# Side-chain replacements in a minibinder against FdhD

The starting design is a 63-residue minibinder that lays one strand alongside a strand near the C-terminus of its target, the formate dehydrogenase family accessory protein FdhD from Clostridia.

Target sequence: MGRDGICRTEQEQVLCELHMKVQVSHAYSFSVVCIPEYLPELILGRLLTSGLISSADDVEEIRIDSSLKTADAILKEPLPAVNAPEPPAPIPWSPSQIFSLADRFSGGMPLHSQTFATHSCFLAREDRLLFQCEDIGRHNAVDKAVGYALRRGIPLGSCILYSSGRAPADMVLKAIRAGIPVFASKASPTAEAISLARQYHLTLICAARRDRMKLFAGAPWTSHP

Starting binder sequence: MPERTYNLTLEELERVAEAVLELLNGNIEFGLRRDERGREYIPMVLPDDEEDRAIVAAVRASR

Predicted structure:
Amino acid sequence: MGRDGICRTEQEQVLCELHMKVQVSHAYSFSVVCIPEYLPELILGRLLTSGLISSADDVEEIRIDSSLKTADAILKEPLPAVNAPEPPAPIPWSPSQIFSLADRFSGGMPLHSQTFATHSCFLAREDRLLFQCEDIGRHNAVDKAVGYALRRGIPLGSCILYSSGRAPADMVLKAIRAGIPVFASKASPTAEAISLARQYHLTLICAARRDRMKLFAGAPWTSHP
Amino acid sequence: MPERTYNLTLEELERVAEAVLELLNGNIEFGLRRDERGREYIPMVLPDDEEDRAIVAAVRASR
Repeated sequence: MGRDGICRTEQEQVLCELHMKVQVSHAYSFSVVCIPEYLPELILGRLLTSGLISSADDVEEIRIDSSLKTADAILKEPLPAVNAPEPPAPIPWSPSQIFSLADRFSGGMPLHSQTFATHSCFLAREDRLLFQCEDIGRHNAVDKAVGYALRRGIPLGSCILYSSGRAPADMVLKAIRAGIPVFASKASPTAEAISLARQYHLTLICAARRDRMKLFAGAPWTSHP
Repeated sequence: MPERTYNLTLEELERVAEAVLELLNGNIEFGLRRDERGREYIPMVLPDDEEDRAIVAAVRASR
């Protein structure tokens, strides 16, 4: 059993997966199948991207029990109705920022290079890569990146998120609920994702590779080329 | 699919992008390319079809 998300047999390395049950203030629960890294970030990010909190300050405590494979997220106030999404405020961005993130992904991710079974997520701000992670599920990788920002007080409204996974409407909604104004994916969107991104003025970029990308929604870039 | 590369001012880019995204329900491609001297540049790339060409022409004519 590996300690870094890799399990070893005598002949090959494969992913180790964690099946974890998360209870939220004794009123709501969810299960996740993930790589056992960045678990506080995954939980915190999922709370925001699901609309259950508005900020990290809404959370009193996250407690993880590794032996029982459970977690408890205690909110400061009883759960309200799920928060309605709000349009993120646009930020300046450039194609070079997206090309750079796609190029970094193409250079290989540790677990993906060994197993070919993960999705990656990169979080960037002001031309700096702040966080990168991998997970079995593309949603988990996004939630980990969001949770990382929440734990560090990084303003998500000034960030660019790059995902290696497909971009259906529920992925786009996560970015919107997190307040992230620029969402890029290596893969394709659905028609529903494009409609949602337009409705909320999210900048949606897909088919994003080191030398090309497609803009489907949002403002064109406004910084000098 | 055939493509056409455009070098647009920022104002033209904003107007072309608005029309392509809203009126054609399309998308806009950006490429990372090199000129003959090896310098990188990032053109706007659209399908080489009548609808996209007409948008660019209309935006340029209204300057």

Binder Ile28, Phe30 and Leu32 make backbone hydrogen bonds to target Leu215, Met213 and Asp211, respectively. The binder's first helix rests Leu13, Ala17 and Leu21 against a target surface formed by Phe216, Pro220 and Trp221, while binder Phe30, Leu32 and Ile42 cover Pro95 and Phe99 on a target helix.

All structures and binding effects here are computed, not measured. Each design is compared with the parent sequence, meaning the best one up to that point.

## Design 1: Asn25Asp

The Asn25Asp replacement leaves predicted affinity about where it was. Asn25, in a binder loop, only grazes target Arg198, whereas aspartate forms a salt bridge with it. Binder Leu10 also settles against target Trp221. The new charge pair may only repay the cost of shedding water, and the replacement is not kept.

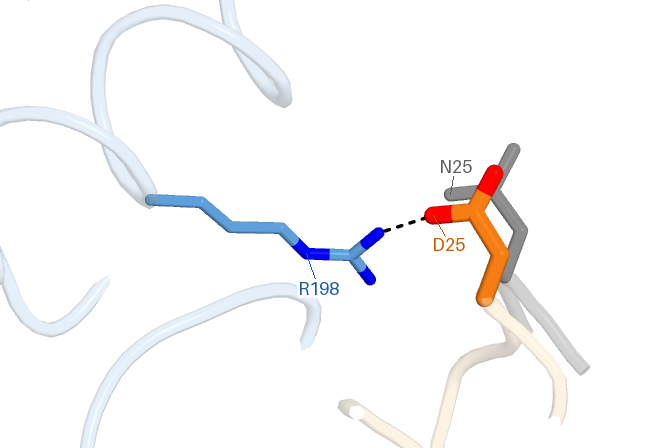
Asn25Asp beside target Arg198, with the old side chain in gray, the new one in orange and the target in blue. Each close-up shows one of several predicted models, with close polar atoms joined by dashes; the text follows the consensus of the predictions, so the two can differ.

## Design 2: Leu32Glu

With Leu32Glu in place, the binder is predicted to underperform the parent sequence. This loop leucine lies against target Phe99 and Asp211 and shares a backbone hydrogen bond with the latter. The glutamate variant cannot be placed reliably, so its contacts offer no explanation. Leu32 stays.

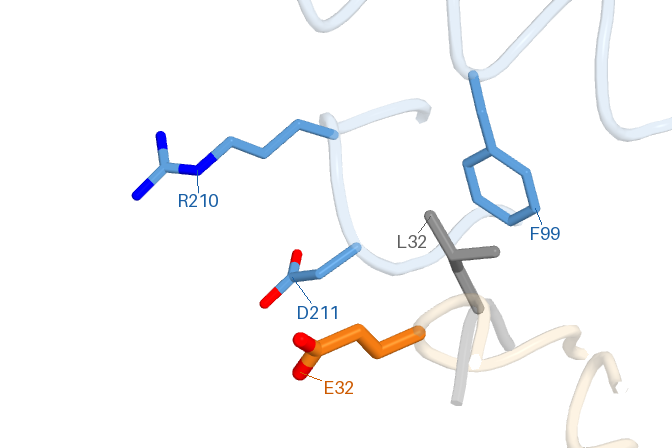
Leu32Glu with target Phe99, Arg210 and Asp211.

## Design 3: Glu14Arg

Following Glu14Arg, predicted affinity increases relative to the parent sequence. Glu14, on the binder's first helix, brushes target Pro220 and Thr222, and arginine brushes only Pro220. Elsewhere, binder Leu21 gains contact with target Ala217, while binder Glu29 eases off target Lys214. The charge reversal may help at longer range, but local contacts do not explain the gain. Arg14 is carried forward.

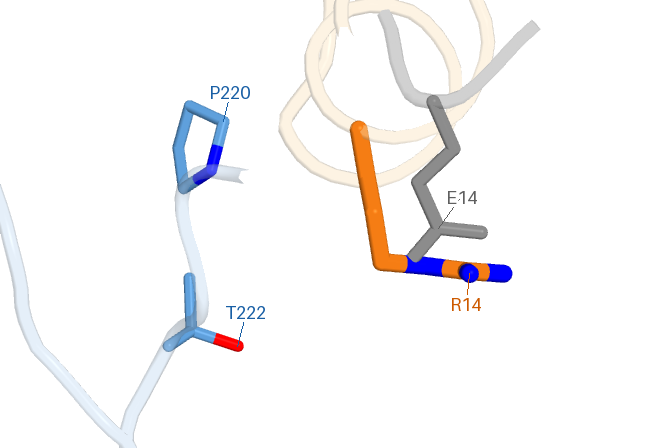
Glu14Arg near target Pro220 and Thr222.

## Design 4: Glu29Gly

Here is the call for Glu29Gly: predicted binding is sharply down. Glu29 sits in the binder's pairing strand, in light contact with target Arg212, Met213 and Lys214, and the glycine variant has no dependable modelled position. Glycine is flexible and a poor strand former, so it plausibly loosens the backbone that pairs with the target. Glu29 is retained.

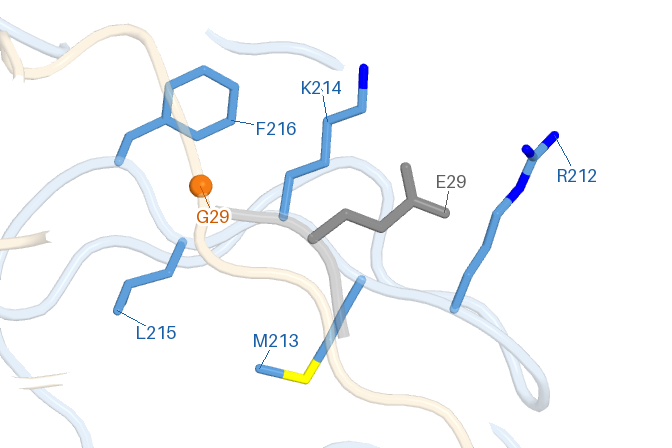
Glu29Gly overlaid on the parent's pose, alongside target Arg212 through Phe216.

## Design 5: Ile28Val

Upon Ile28Val, the complex is predicted to form more readily. Valine keeps this strand position's backbone hydrogen bond to target Leu215 but gives up isoleucine's packing against it, and binder Glu29 regains contact with target Lys214. Both side chains are beta-branched and suit a strand, so the smaller one may simply let the strands settle together better. Val28 joins the parent sequence.

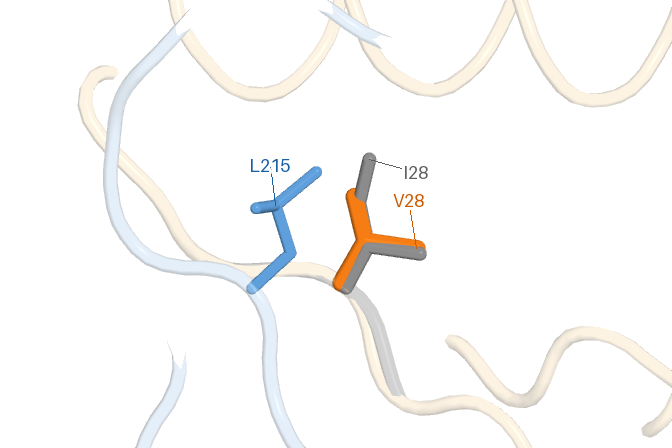
Ile28Val next to target Leu215.

## Design 6: Leu10Ile

If you make Leu10Ile, predicted binding goes down. Leu10, on the binder's first helix, rests against target Trp221, while isoleucine hardly reaches it. The two are the same size, so shape is the likely issue: branching closer to the backbone appears to fit the indole ring less well. Leu10 stays.

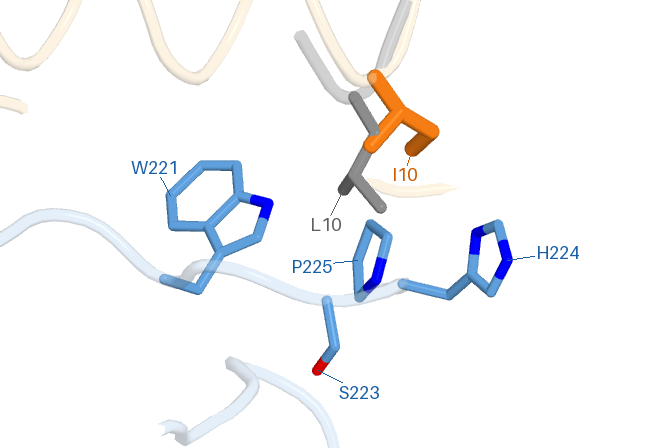
Leu10Ile with target Trp221, Ser223, His224 and Pro225.

## Design 7: Asp52His

The Asp52His replacement boosts predicted affinity. Position 52 is on the binder's second helix, and neither residue makes lasting contact with the target. Removing a negative charge could affect the fold or the overall electrostatics, but the contacts cannot tell us. His52 is carried forward with Arg14 and Val28.

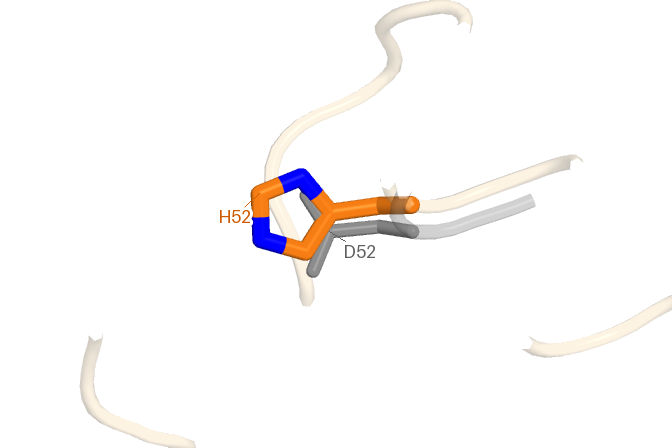
Asp52His, with no target residue close enough to draw.

## Design 8: Gly31Glu

With Gly31Glu in place, the binder is expected to roughly match the parent sequence. Gly31, just past the pairing strand, skims target Phe99, Asp211 and Arg212. Glutamate lies against Arg212, which also gains a salt bridge from binder Glu3. These additions look attractive but bring no clear benefit, so Gly31 remains.

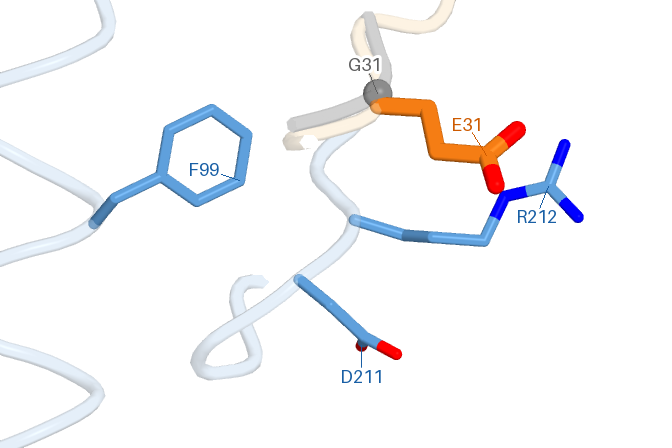
Gly31Glu among target Phe99, Asp211 and Arg212.

## Design 9: Leu10Glu and Leu32Asp

Following Leu10Glu and Leu32Asp together, predicted affinity holds at about the parent's level. Binder position 10 trades packing against target Trp221 and Thr222 for a hydrogen bond to Trp221. Binder Asp32 still meets target Phe99 but loses leucine's packing and backbone bond with Asp211.

Binder Asn25 also loses a hydrogen bond to target Arg198, and binder Phe30 and Ile42 come away from target Leu215 and Pro95, respectively. The contacts do not explain why these losses cost so little. One replacement might offset the other, but neither is tested alone, and neither is kept.

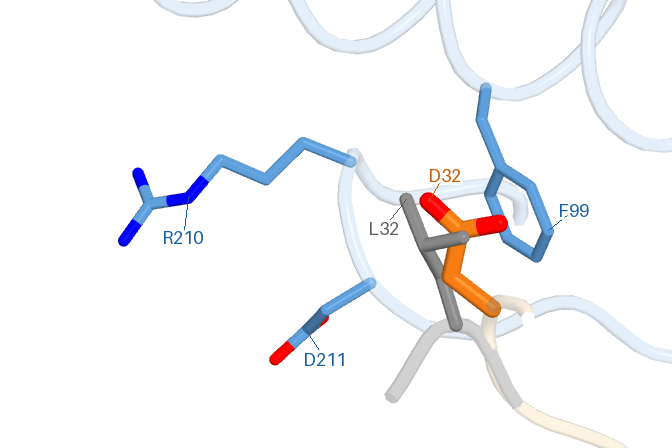
Leu32Asp with target Phe99, Arg210 and Asp211.

## Design 10: Leu32Thr

For Leu32Thr, the call is that predicted binding is far down. Threonine preserves the contact with target Phe99 and the backbone bond to Asp211, but no longer nestles against Asp211. Farther away, binder Leu21 loses target Ala217, and binder Asn25 loses its hydrogen bond to target Arg198. That suggests a shift across the interface, though it does not account for the size of the drop. Leu32 stays.

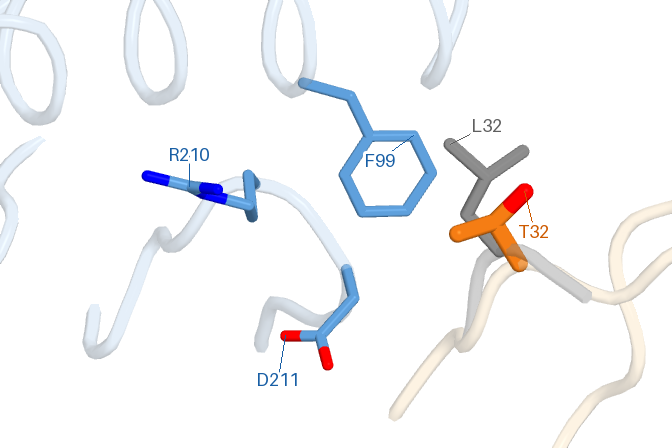
Leu32Thr beside target Phe99, Arg210 and Asp211.

## Design 11: Leu13Gly and Asn25Asp

Upon Leu13Gly and Asn25Asp together, the complex is predicted to form much more readily. Leu13, on the binder's first helix, presses against target Trp221, which glycine scarcely touches. That tryptophan now gains packing from binder Ala17 and a hydrogen bond from the backbone of binder Leu10. At binder position 25, the hydrogen bond to target Arg198 becomes a backbone one.

Binder Leu32 picks up target Ser96 while losing its packing and backbone bond with Asp211, and binder Phe30 leaves target Leu215. Asn25Asp alone is neutral in the starting design, which hints that removing Leu13 lets the helix seat better around the tryptophan. However, the background differs and Leu13Gly is never tested alone, so the credit belongs to the pair. Both are carried forward.

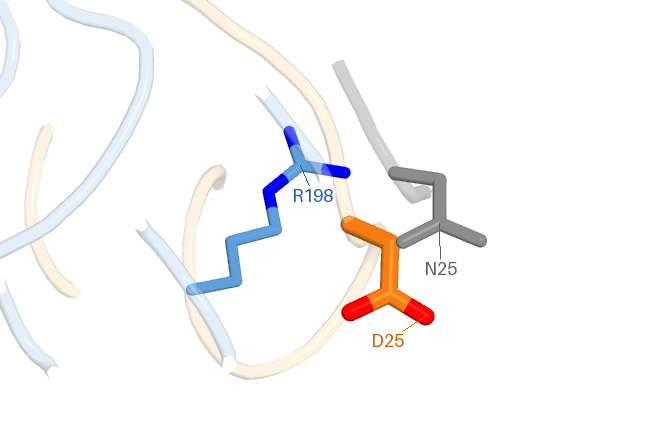
Asn25Asp with target Arg198.

## Design 12: Asn27Glu

If you make Asn27Glu, predicted binding stays put. Asn27, in the loop leading into the pairing strand, leans on target Phe216, and glutamate does the same. The extra length and charge seem to find nothing useful, so Asn27 remains.

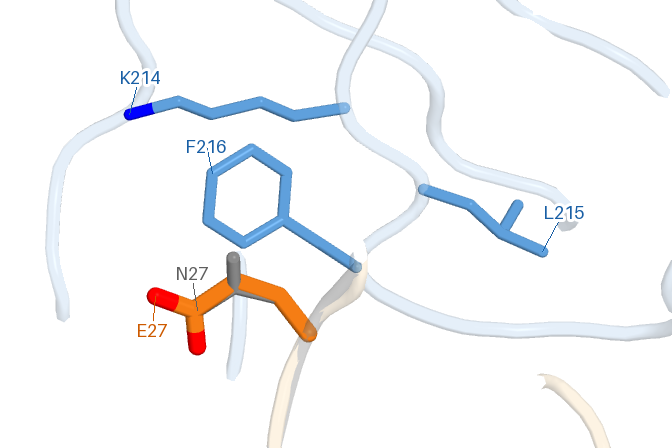
Asn27Glu near target Lys214, Leu215 and Phe216.

## Design 13: Glu29Met

The Glu29Met replacement spares predicted affinity. Both side chains extend from the binder strand along target Arg212 and Lys214. Taken with the glycine result, this suggests that a substantial, strand-compatible side chain matters more here than negative charge, even between basic residues. Glu29 is retained.

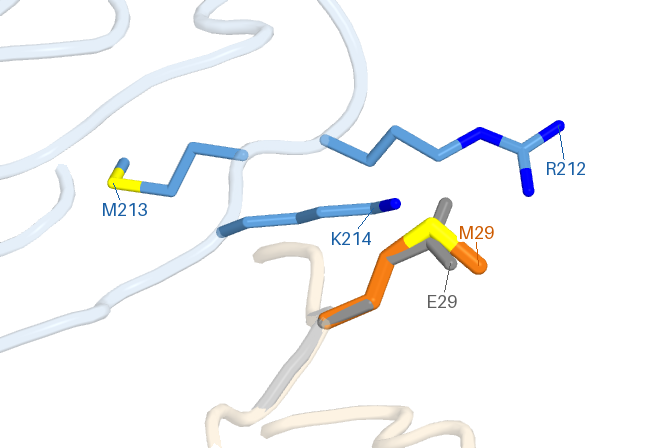
Glu29Met alongside target Arg212, Met213 and Lys214.

## Design 14: Phe30Leu

With Phe30Leu in place, the modelled binder appears to match the parent sequence. Leucine keeps this strand position's contacts with target Pro95, Met213 and Trp221, including the backbone bond to Met213, and binder Val28 gains packing against target Leu215. An aliphatic side chain apparently serves this nonpolar patch about as well as a ring. Phe30 stays.

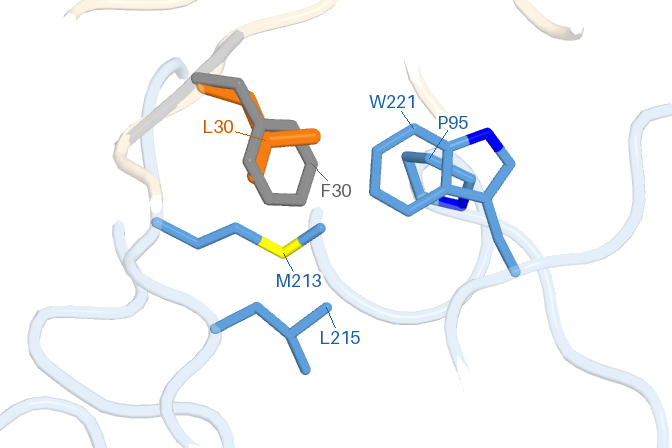
Phe30Leu among target Pro95, Met213, Leu215 and Trp221.

## Design 15: Asn27Tyr

Following Asn27Tyr, predicted affinity is essentially maintained. Tyrosine keeps the loop's contact with target Phe216 and also reaches Lys214. Asparagine, glutamate and tyrosine all fare alike, so the position looks permissive. The parent sequence is unchanged.

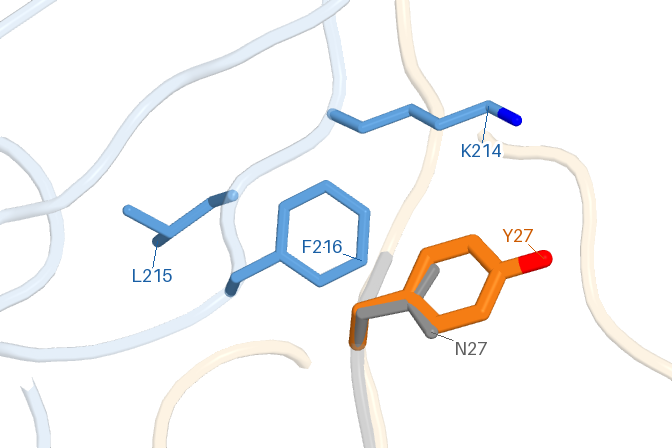
Asn27Tyr beside target Lys214, Leu215 and Phe216.

## The final sequence and what FdhD wants

The best of the series is design 11, which carries Leu13Gly, Glu14Arg, Asn25Asp, Ile28Val and Asp52His. It is predicted to bind far better than the start, and its interface is modelled with confidence.

Final binder sequence: MPERTYNLTLEEGRRVAEAVLELLDGNVEFGLRRDERGREYIPMVLPDDEEHRAIVAAVRASR

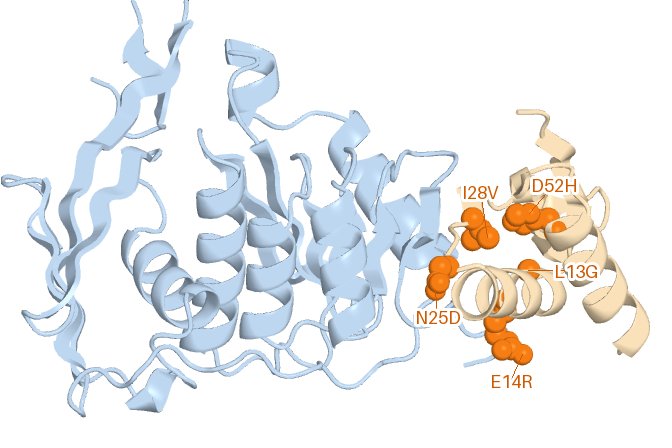
The final complex, with the target in pale blue, the binder in pale orange and side chains that differ from the start as orange spheres.

The predictions favor a binder strand whose positions 28 and 30 pair with the backbone of target Leu215 and Met213. They prefer valine to isoleucine at 28, and accept a long side chain (glutamate or methionine) at 29 and a sizeable hydrophobic one (phenylalanine or leucine) at 30. Just beyond the strand, leucine is the safest choice at 32, against target Ser96 and Phe99.

The binder's first helix covers the target's Phe216 to Ser223 stretch through Leu10, Glu11, Arg14, Ala17 and Leu21, with target Trp221 at the center. The predictions favor arginine at binder position 14, glycine at 13 together with aspartate at 25 near target Arg198, and histidine at 52 away from the interface.

They argue against glycine at 29, isoleucine at 10, and glutamate or threonine as single replacements at 32. Adding contacts through binder positions 27 and 31 brings no predicted gain with the residues tried.